Engineer: The surface this binder covers on Bowdeniella arsenate reductase is a patchwork of loops and helices, with charged side chains beside small nonpolar patches.

The target sequence is: MSETTIYHNAACSKSRAAMAELAGREVRVINYLATPPSRDELLELLSMLVDEPSALVRRGDSFIAAGLTRADVESAEQVATVLAEHPELMERPVIVARGRAIIGRPTSRVREFLTEG

The starting minibinder, 89 residues long, is: SRLARYLRALILVMEEMYERVPDKESPAAEDRVEHIEEAIISLSFYAKKLEADPDNAKLRANARRLIEMIRRVFGEEFAELARRRGALQ

The predicted pose of the binder on its target:
Amino acid sequence: MSETTIYHNAACSKSRAAMAELAGREVRVINYLATPPSRDELLELLSMLVDEPSALVRRGDSFIAAGLTRADVESAEQVATVLAEHPELMERPVIVARGRAIIGRPTSRVREFLTEG
Amino acid sequence: SRLARYLRALILVMEEMYERVPDKESPAAEDRVEHIEEAIISLSFYAKKLEADPDNAKLRANARRLIEMIRRVFGEEFAELARRRGALQ
């Protein structure tokens, strides 16, 4: 079965916009804060990610509140470690299809990704 | 825990601030919307973690830092709405 996966949070407008782009498709929805991905799952996601590993970590006020610095999130291994403990810092949405993963920002990127197939 | 309940009260404040943002889809609103959404998501995360593990010192310290940063970033609008809800009295 060919399946598209989205790492989703309903409080995020970009994540909701990506869900709208996926309407009518068979989609596995992962609420990554309710069911946080393990470190191994994050490493697999990062292996498929088109973007640099560091792009998967949001580095705003919550990142600083967690006591982290840019040096903590340079490699895929570091990012997986940080996000396993701090899933609230995970960039969203993330869309996975056909062995590739993208960060759905801007939302037009999601549309382009879905039509590549 | 008392801190977890406080965090949930702050989520309600942030949700009200979100509703007040004019033209949320405009480029001019983008940074504000992103900041509010991040605050809601992070407050929710800490509230949930502290409900499960209320005496975790690292979680409590990080949550308090987050609260202070939200207070500084959102300023008087946050403070006013929090007062109305009895969250910062």

Analyst: Every structure and binding outcome here comes from prediction, and none from measurement. The binder's second helix supplies most contacts, while its third lies against target Asp61, Ile64 and Ala65. Each variant swaps binder residues in the reference, meaning the best design so far.

Engineer: Take arginine in place of Ile41 and methionine in place of Leu66. Ile41, in helix 2, rests against target Asn9 and Ala11; Leu66, in helix 3, grazes target Ser62 and Ala65. How well is this variant predicted to bind?

Analyst: Probably far less well than before. It has no reliable modelled pose. A long, charged arginine may not fit where isoleucine sits, but either swap could be responsible.

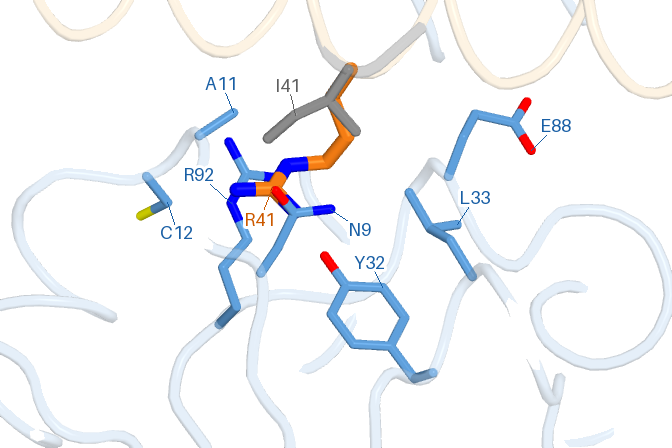
Arginine (orange) in place of Ile41 (gray), laid onto the earlier pose near target Asn9, Ala11 and Arg92 (blue). Here and below, any dashes link polar atoms that lie close in one sampled model; the text follows the consensus of the predictions, so the two can differ.

Engineer: Consider tryptophan in place of both Glu30 and Glu34, in helix 2. Both form salt bridges with target Lys14, and Glu34 also with target Arg58 and Arg105. Does this variant retain less computed affinity than the reference?

Analyst: Yes, it is predicted to retain less. Trp30 finds no lasting partner, and Trp34 lies against target Arg58 and Gly60. Neutral rings probably cannot replace charge pairing on this basic patch.

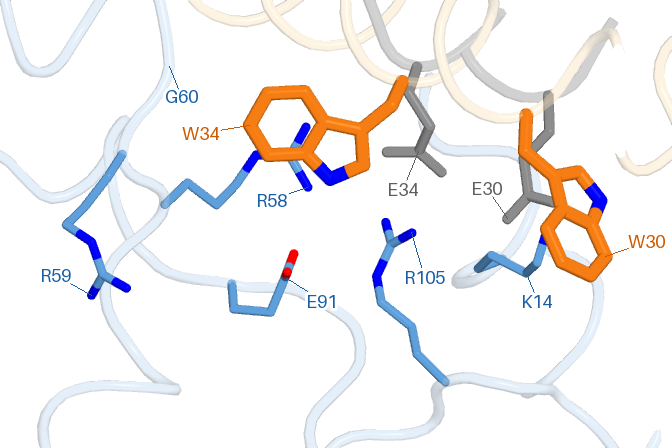
Tryptophan in place of Glu30 and Glu34, with target Lys14, Arg58, Gly60 and Arg105.

Engineer: Binder Glu37, in helix 2, nestles against target Cys12 and Ser13, hydrogen bonding to the serine's side chain and backbone. How does leucine in place of Glu37 change modelled binding?

Analyst: It erodes predicted binding severely, leaving no dependable pose. Leucine's side chain cannot make those hydrogen bonds, which likely help position the helix.

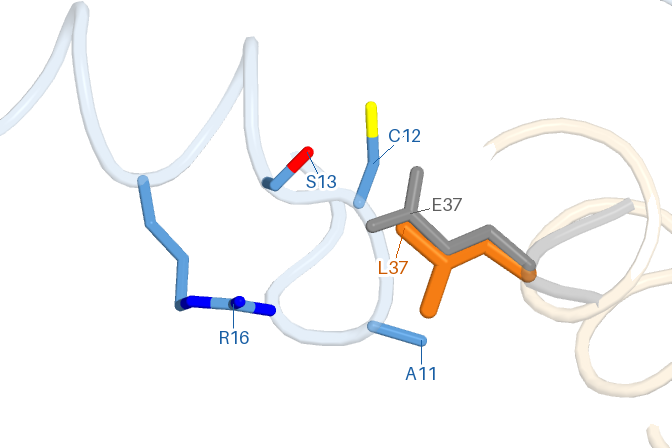
Leucine in place of Glu37, laid onto the earlier pose near target Cys12, Ser13 and Arg16.

Engineer: Does aspartate in place of Glu34, the partner of target Lys14, Arg58 and Arg105, make the binder less effective?

Analyst: No, it is predicted to bind more effectively, and this becomes the reference. Asp34 keeps both arginine bridges and gives up the lysine, while binder Glu38 gains a hydrogen bond to the backbone of target Asp61. The shorter acid may let the helix settle more favorably.

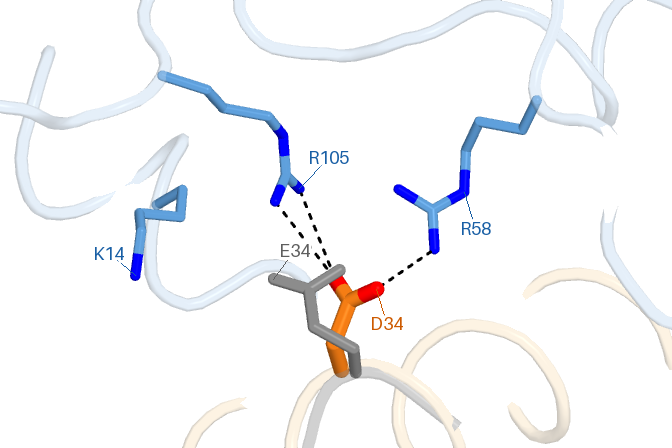
Aspartate in place of Glu34, with target Lys14, Arg58 and Arg105.

Engineer: Binder Met69, in helix 3, now touches target Asp61 and Ile64. Does isoleucine in place of Met69 undermine what the reference does well?

Analyst: No, it builds on it, with better computed binding, and the swap is carried forward. Ile69 touches both residues plus target Ala65. A branched, less flexible side chain may fit this helical surface more snugly.

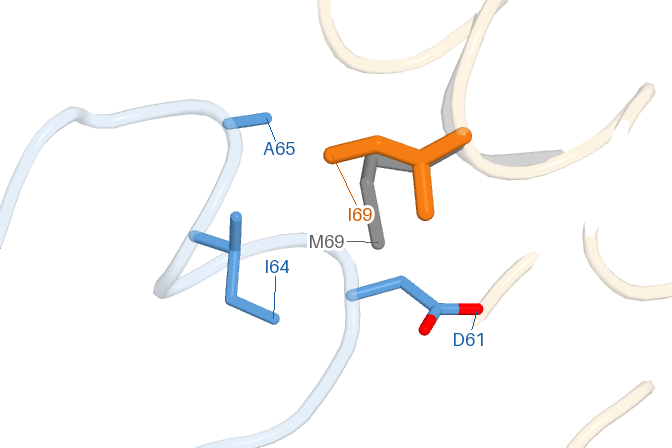
Isoleucine in place of Met69, with target Asp61, Ile64 and Ala65.

Engineer: Take tryptophan in place of Phe45 and glutamate in place of Ala79. Phe45, in helix 2, covers target Pro87 and Glu88; Ala79, in helix 4, has no consistent target contact. Would the pair raise or lower predicted binding?

Analyst: Raise it, most likely, and both swaps join the reference. Trp45 keeps those contacts and reaches target Leu33, while Glu79 finds no partner on the target. The broader ring is a plausible cause, though the swaps are not separated.

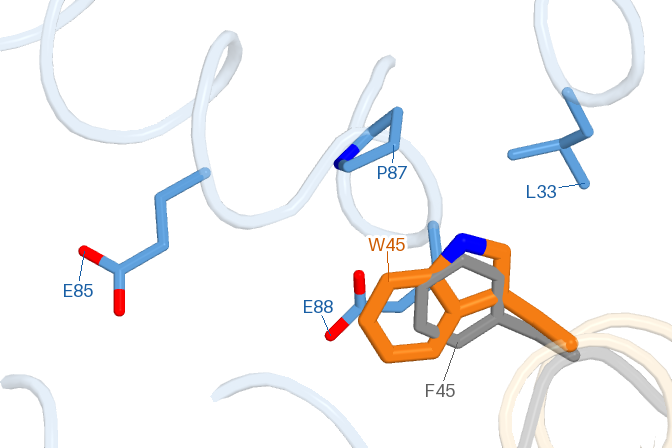
Tryptophan in place of Phe45, with target Leu33, Pro87 and Glu88.

Engineer: Binder Asn62, in helix 3, sits against target Ala65 and Ala66. With methionine in place of Asn62, how well is the design expected to bind?

Analyst: Probably about as well as before, so the reference stands. Met62 touches both alanines and also target His86, an extra contact that apparently adds little.

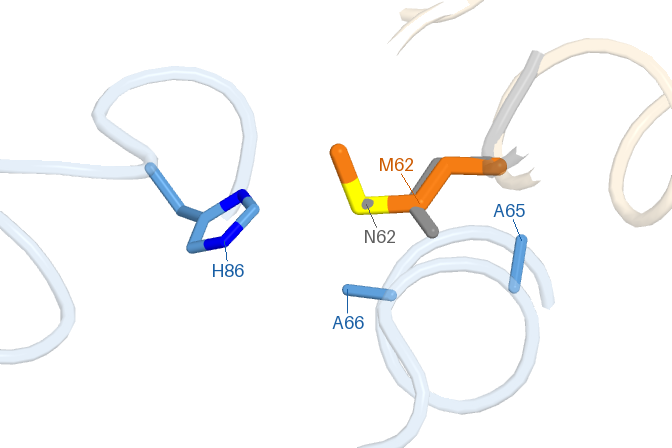
Methionine in place of Asn62, with target Ala65, Ala66 and His86.

Engineer: Consider tyrosine in place of Ile41 and valine in place of Trp45. Ile41 meets target Asn9 and Ala11, and Trp45 spans target Leu33, Pro87 and Glu88. Does this variant retain less modelled affinity?

Analyst: Yes, far less in the prediction. Tyr41 touches target Asn9, Leu33 and Glu88, while Val45 reaches only Glu88. Binder Lys49 gains a salt bridge to that glutamate, but binder Glu37 loses its packing against target Ser13. Too much bulk at one position and too little at the other may unseat the helix.

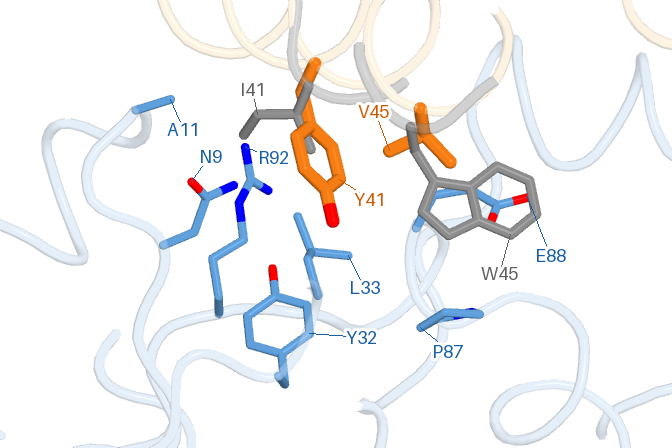
Tyrosine in place of Ile41 and valine in place of Trp45, with target Asn9, Ala11, Leu33 and Glu88.

Engineer: Binder Glu30 pairs with target Lys14. Briefly, what is alanine in place of Glu30 expected to do to binding?

Analyst: It leaves predicted binding about as it is, and the reference stays. Ala30 makes no stable target contact, so that bridge seems dispensable. This points to position 34 as the likelier trouble in the double tryptophan variant.

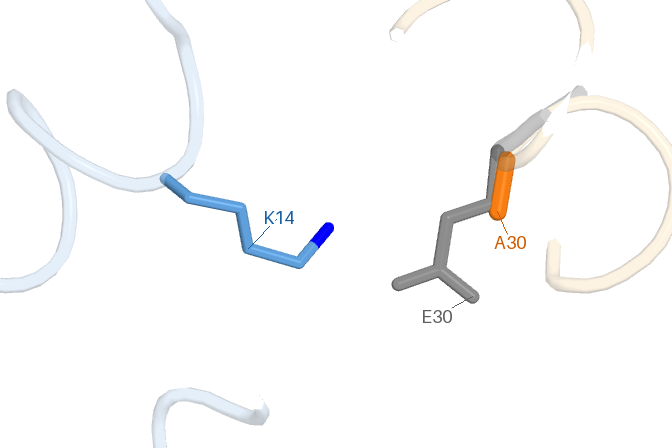
Alanine in place of Glu30, with target Lys14.

Engineer: Take glutamine in place of Asp34 and tyrosine in place of Trp45. Asp34 bridges target Arg58 and Arg105; Trp45 covers target Leu33, Pro87 and Glu88. Is the binder rendered less effective?

Analyst: Yes, less effective, as modelled. Tyr45 keeps the same partners, but Gln34 trades the salt bridges for hydrogen bonds to target Ser13 and Arg105. Binder Glu38 also loses its bonds to the backbone of target Asp61 and Ser62. The missing charge is the likelier cause, though tyrosine could contribute.

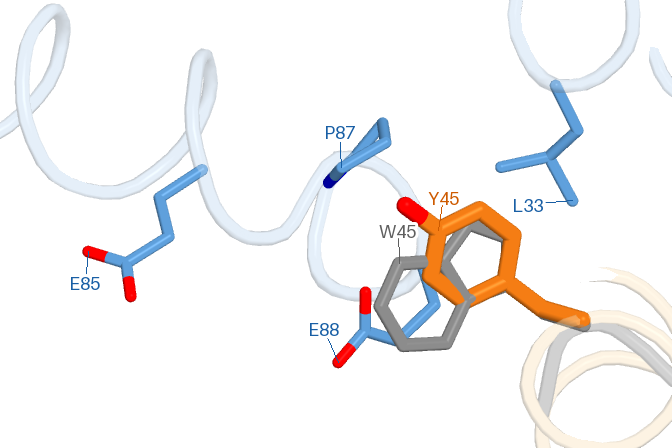
Tyrosine in place of Trp45, with target Leu33, Pro87 and Glu88.

Engineer: Now lysine in place of His35 and arginine in place of Trp45. His35, in helix 2, hydrogen bonds to target Asp61, and Trp45 rests on target Leu33, Pro87 and Glu88. Does the pair undermine the reference?

Analyst: Yes, expected binding falls. Lys35 has no lasting target contact. Arg45 touches target Pro87 and forms a salt bridge with Glu88 but misses Leu33, and binder Glu38 ends up near the like charge of target Asp61. The new bridge apparently cannot offset these combined changes.

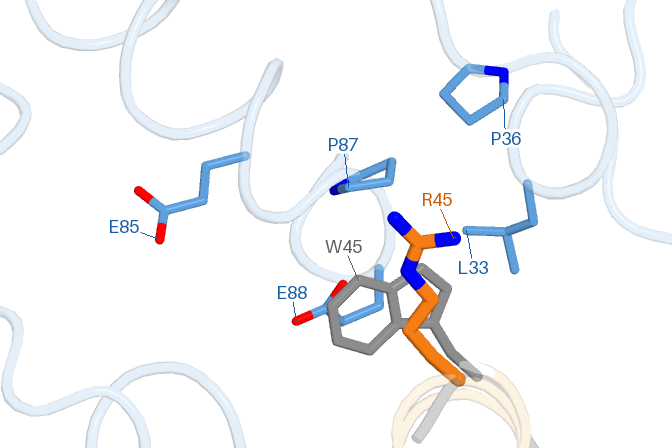
Arginine in place of Trp45, with target Leu33, Pro87 and Glu88.

Engineer: Binder Val73, in helix 3, only brushes target Asp61. Would histidine in place of Val73 raise or lower computed binding?

Analyst: Neither; binding is predicted to stay about the same, and the reference holds. His73 leans on target Asp61 and hydrogen bonds to it, while binder His35 loses its own bond there. Binder Glu38 gains a bond to target Ser62. One histidine may largely be standing in for the other.

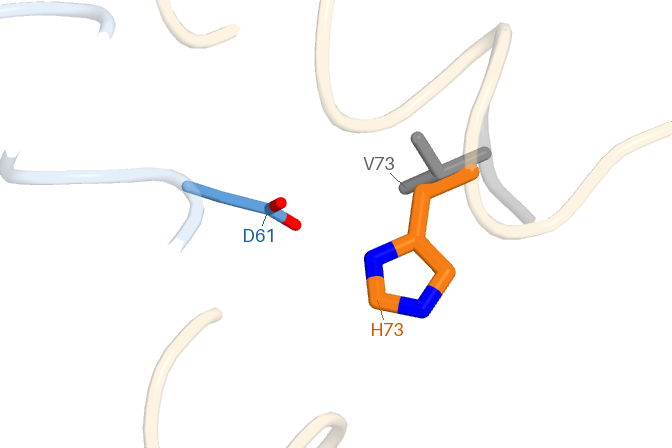
Histidine in place of Val73, with target Asp61.

Engineer: With valine in place of Asp34, which pairs with target Arg58 and Arg105, how well is the design predicted to bind?

Analyst: Probably far less well. Val34 scarcely reaches target Arg58, and binder Glu38 loses its bonds to the backbone of target Asp61 and Ser62. This lone swap suggests that the acid both holds the arginines and steadies nearby contacts.

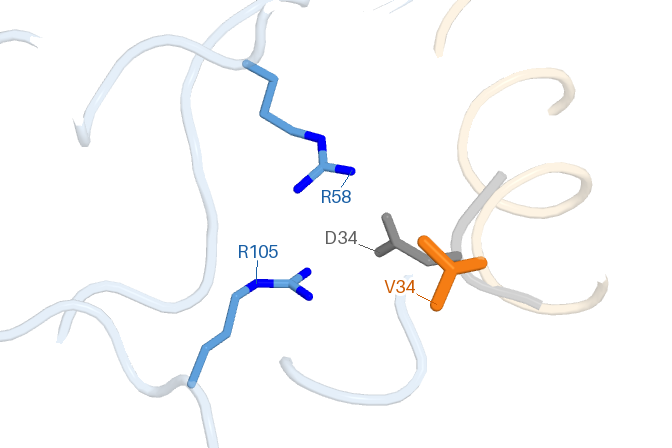
Valine in place of Asp34, with target Arg58 and Arg105.

Engineer: Binder Arg65, in helix 3, lies on target Ala65 and hydrogen bonds to its backbone. Is a variant with histidine in place of Arg65 expected to retain less affinity?

Analyst: No, computed affinity is about the same, and the reference keeps arginine. His65 preserves both interactions and also touches target Ile64. Either side chain can donate a hydrogen bond, which may be enough here.

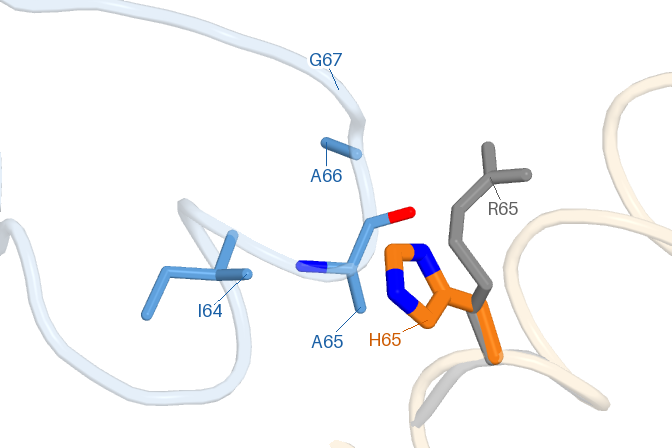
Histidine in place of Arg65, with target Ile64 and Ala65.

Engineer: Consider arginine in place of Glu15 and tyrosine in place of Trp45. Glu15, in helix 1, has no regular target partner; Trp45 contacts target Leu33, Pro87 and Glu88. How does modelled binding change?

Analyst: Predicted binding stays about level, so neither swap is kept. Arg15 also lacks a target partner, and Tyr45 covers target Pro87 and Glu88 without Leu33. Tyrosine seems an adequate ring, which suggests that the leucine contact is optional and casts more suspicion on Gln34 in the earlier pairing.

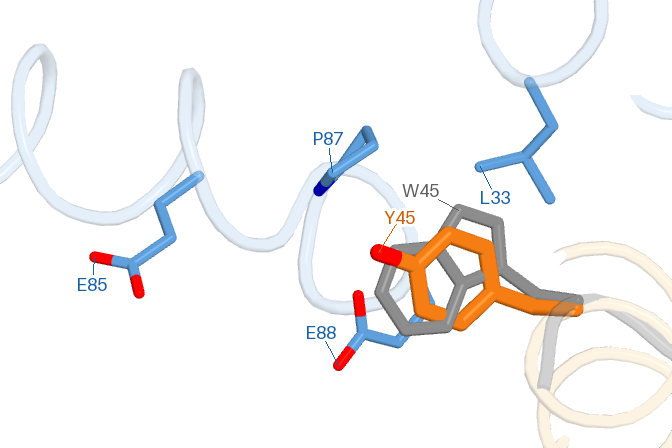
Tyrosine in place of Trp45, near target Leu33, Glu85, Pro87 and Glu88.

Engineer: Binder Ser42, in helix 2, hydrogen bonds to target Ser62. Does aspartate in place of Ser42 make the binder less effective?

Analyst: Yes, it is expected to be less effective. Asp42 touches target Ser62 and pairs with target Arg58, which binder Asp34 loses. Binder Glu38 gives up its backbone bonds to target Asp61 and Ser62, gaining a bridge to target Arg92 but approaching the like charge of target Glu91. The added acid probably competes with the existing network.

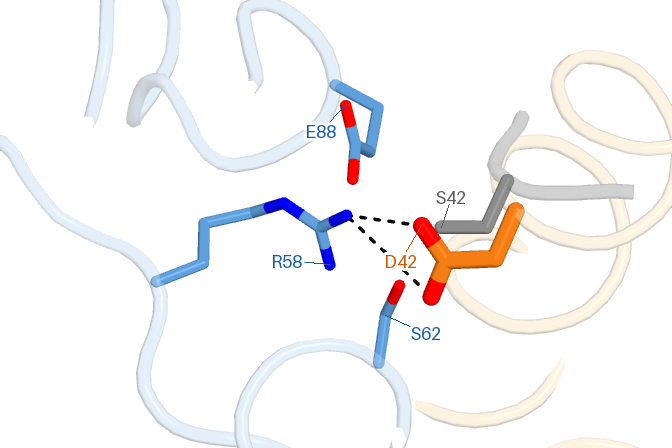
Aspartate in place of Ser42, with target Arg58, Ser62 and Glu88.

Engineer: Binder Glu38, in helix 2, pairs with target Arg58 and bonds to the backbone of target Asp61 and Ser62. Does lysine in place of Glu38 undermine the reference?

Analyst: Yes, predicted binding drops sharply. Lys38 presses against target Arg58, positive beside positive, and binder Asp34 loses its bridge to that arginine. Reversing the charge likely disrupts the surrounding network.

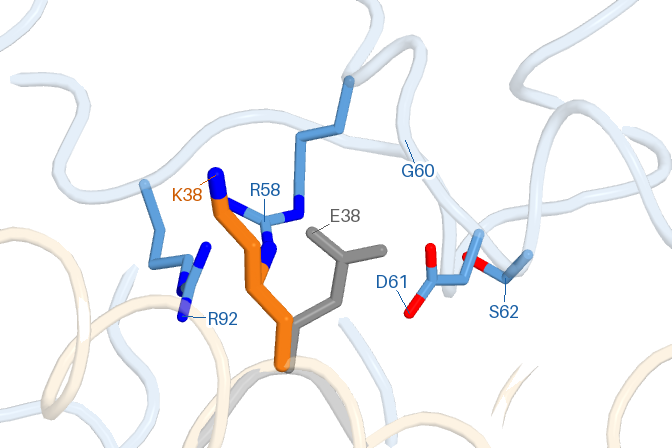
Lysine in place of Glu38, with target Arg58, Asp61 and Ser62.

Engineer: Which design comes out best overall?

Analyst: The one with aspartate in place of Glu34, tryptophan in place of Phe45, isoleucine in place of Met69 and glutamate in place of Ala79. It is predicted to bind far better than the start, with a confidently modelled interface.

Its sequence is: SRLARYLRALILVMEEMYERVPDKESPAAEDRVDHIEEAIISLSWYAKKLEADPDNAKLRANARRLIEIIRRVFGEEFEELARRRGALQ

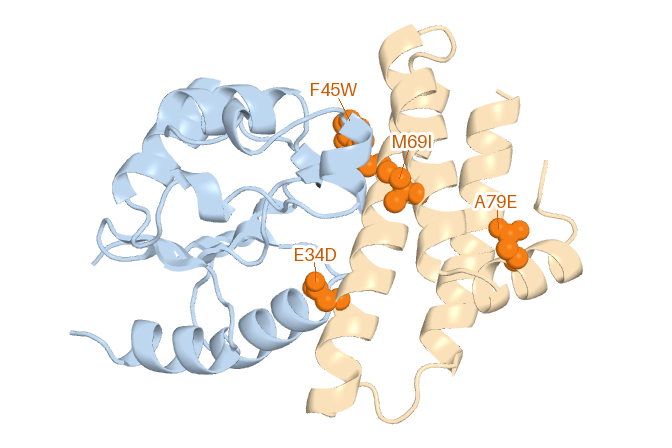
The whole final complex, with the target pale blue, the binder pale orange and the side chains that differ from the start as orange spheres.

Engineer: So what does this target want from a binder?

Analyst: The predictions favor precisely placed acids along helix 2. Binder Asp34 faces target Arg58 and Arg105, binder Glu38 engages target Arg58 and nearby backbone, and binder Glu37 hydrogen bonds to target Ser13. Beside them, a small, neutral serine suits position 42 better than another acid.

For packing, they favor tryptophan or perhaps tyrosine at binder position 45, over target Pro87 and Glu88, and isoleucine at position 69, against target Ile64 and Ala65. Binder Ile41 looks worth keeping, although its replacements come only in paired swaps. Binder positions 30, 62, 65 and 73 tolerate the swaps tried without gaining from them.

The predictions argue against removing or reversing the charge at binder positions 34, 37 and 38, and against adding an acid that competes for target Arg58. Less certainly, they disfavor extra bulk at position 41 and giving up the aromatic ring at 45.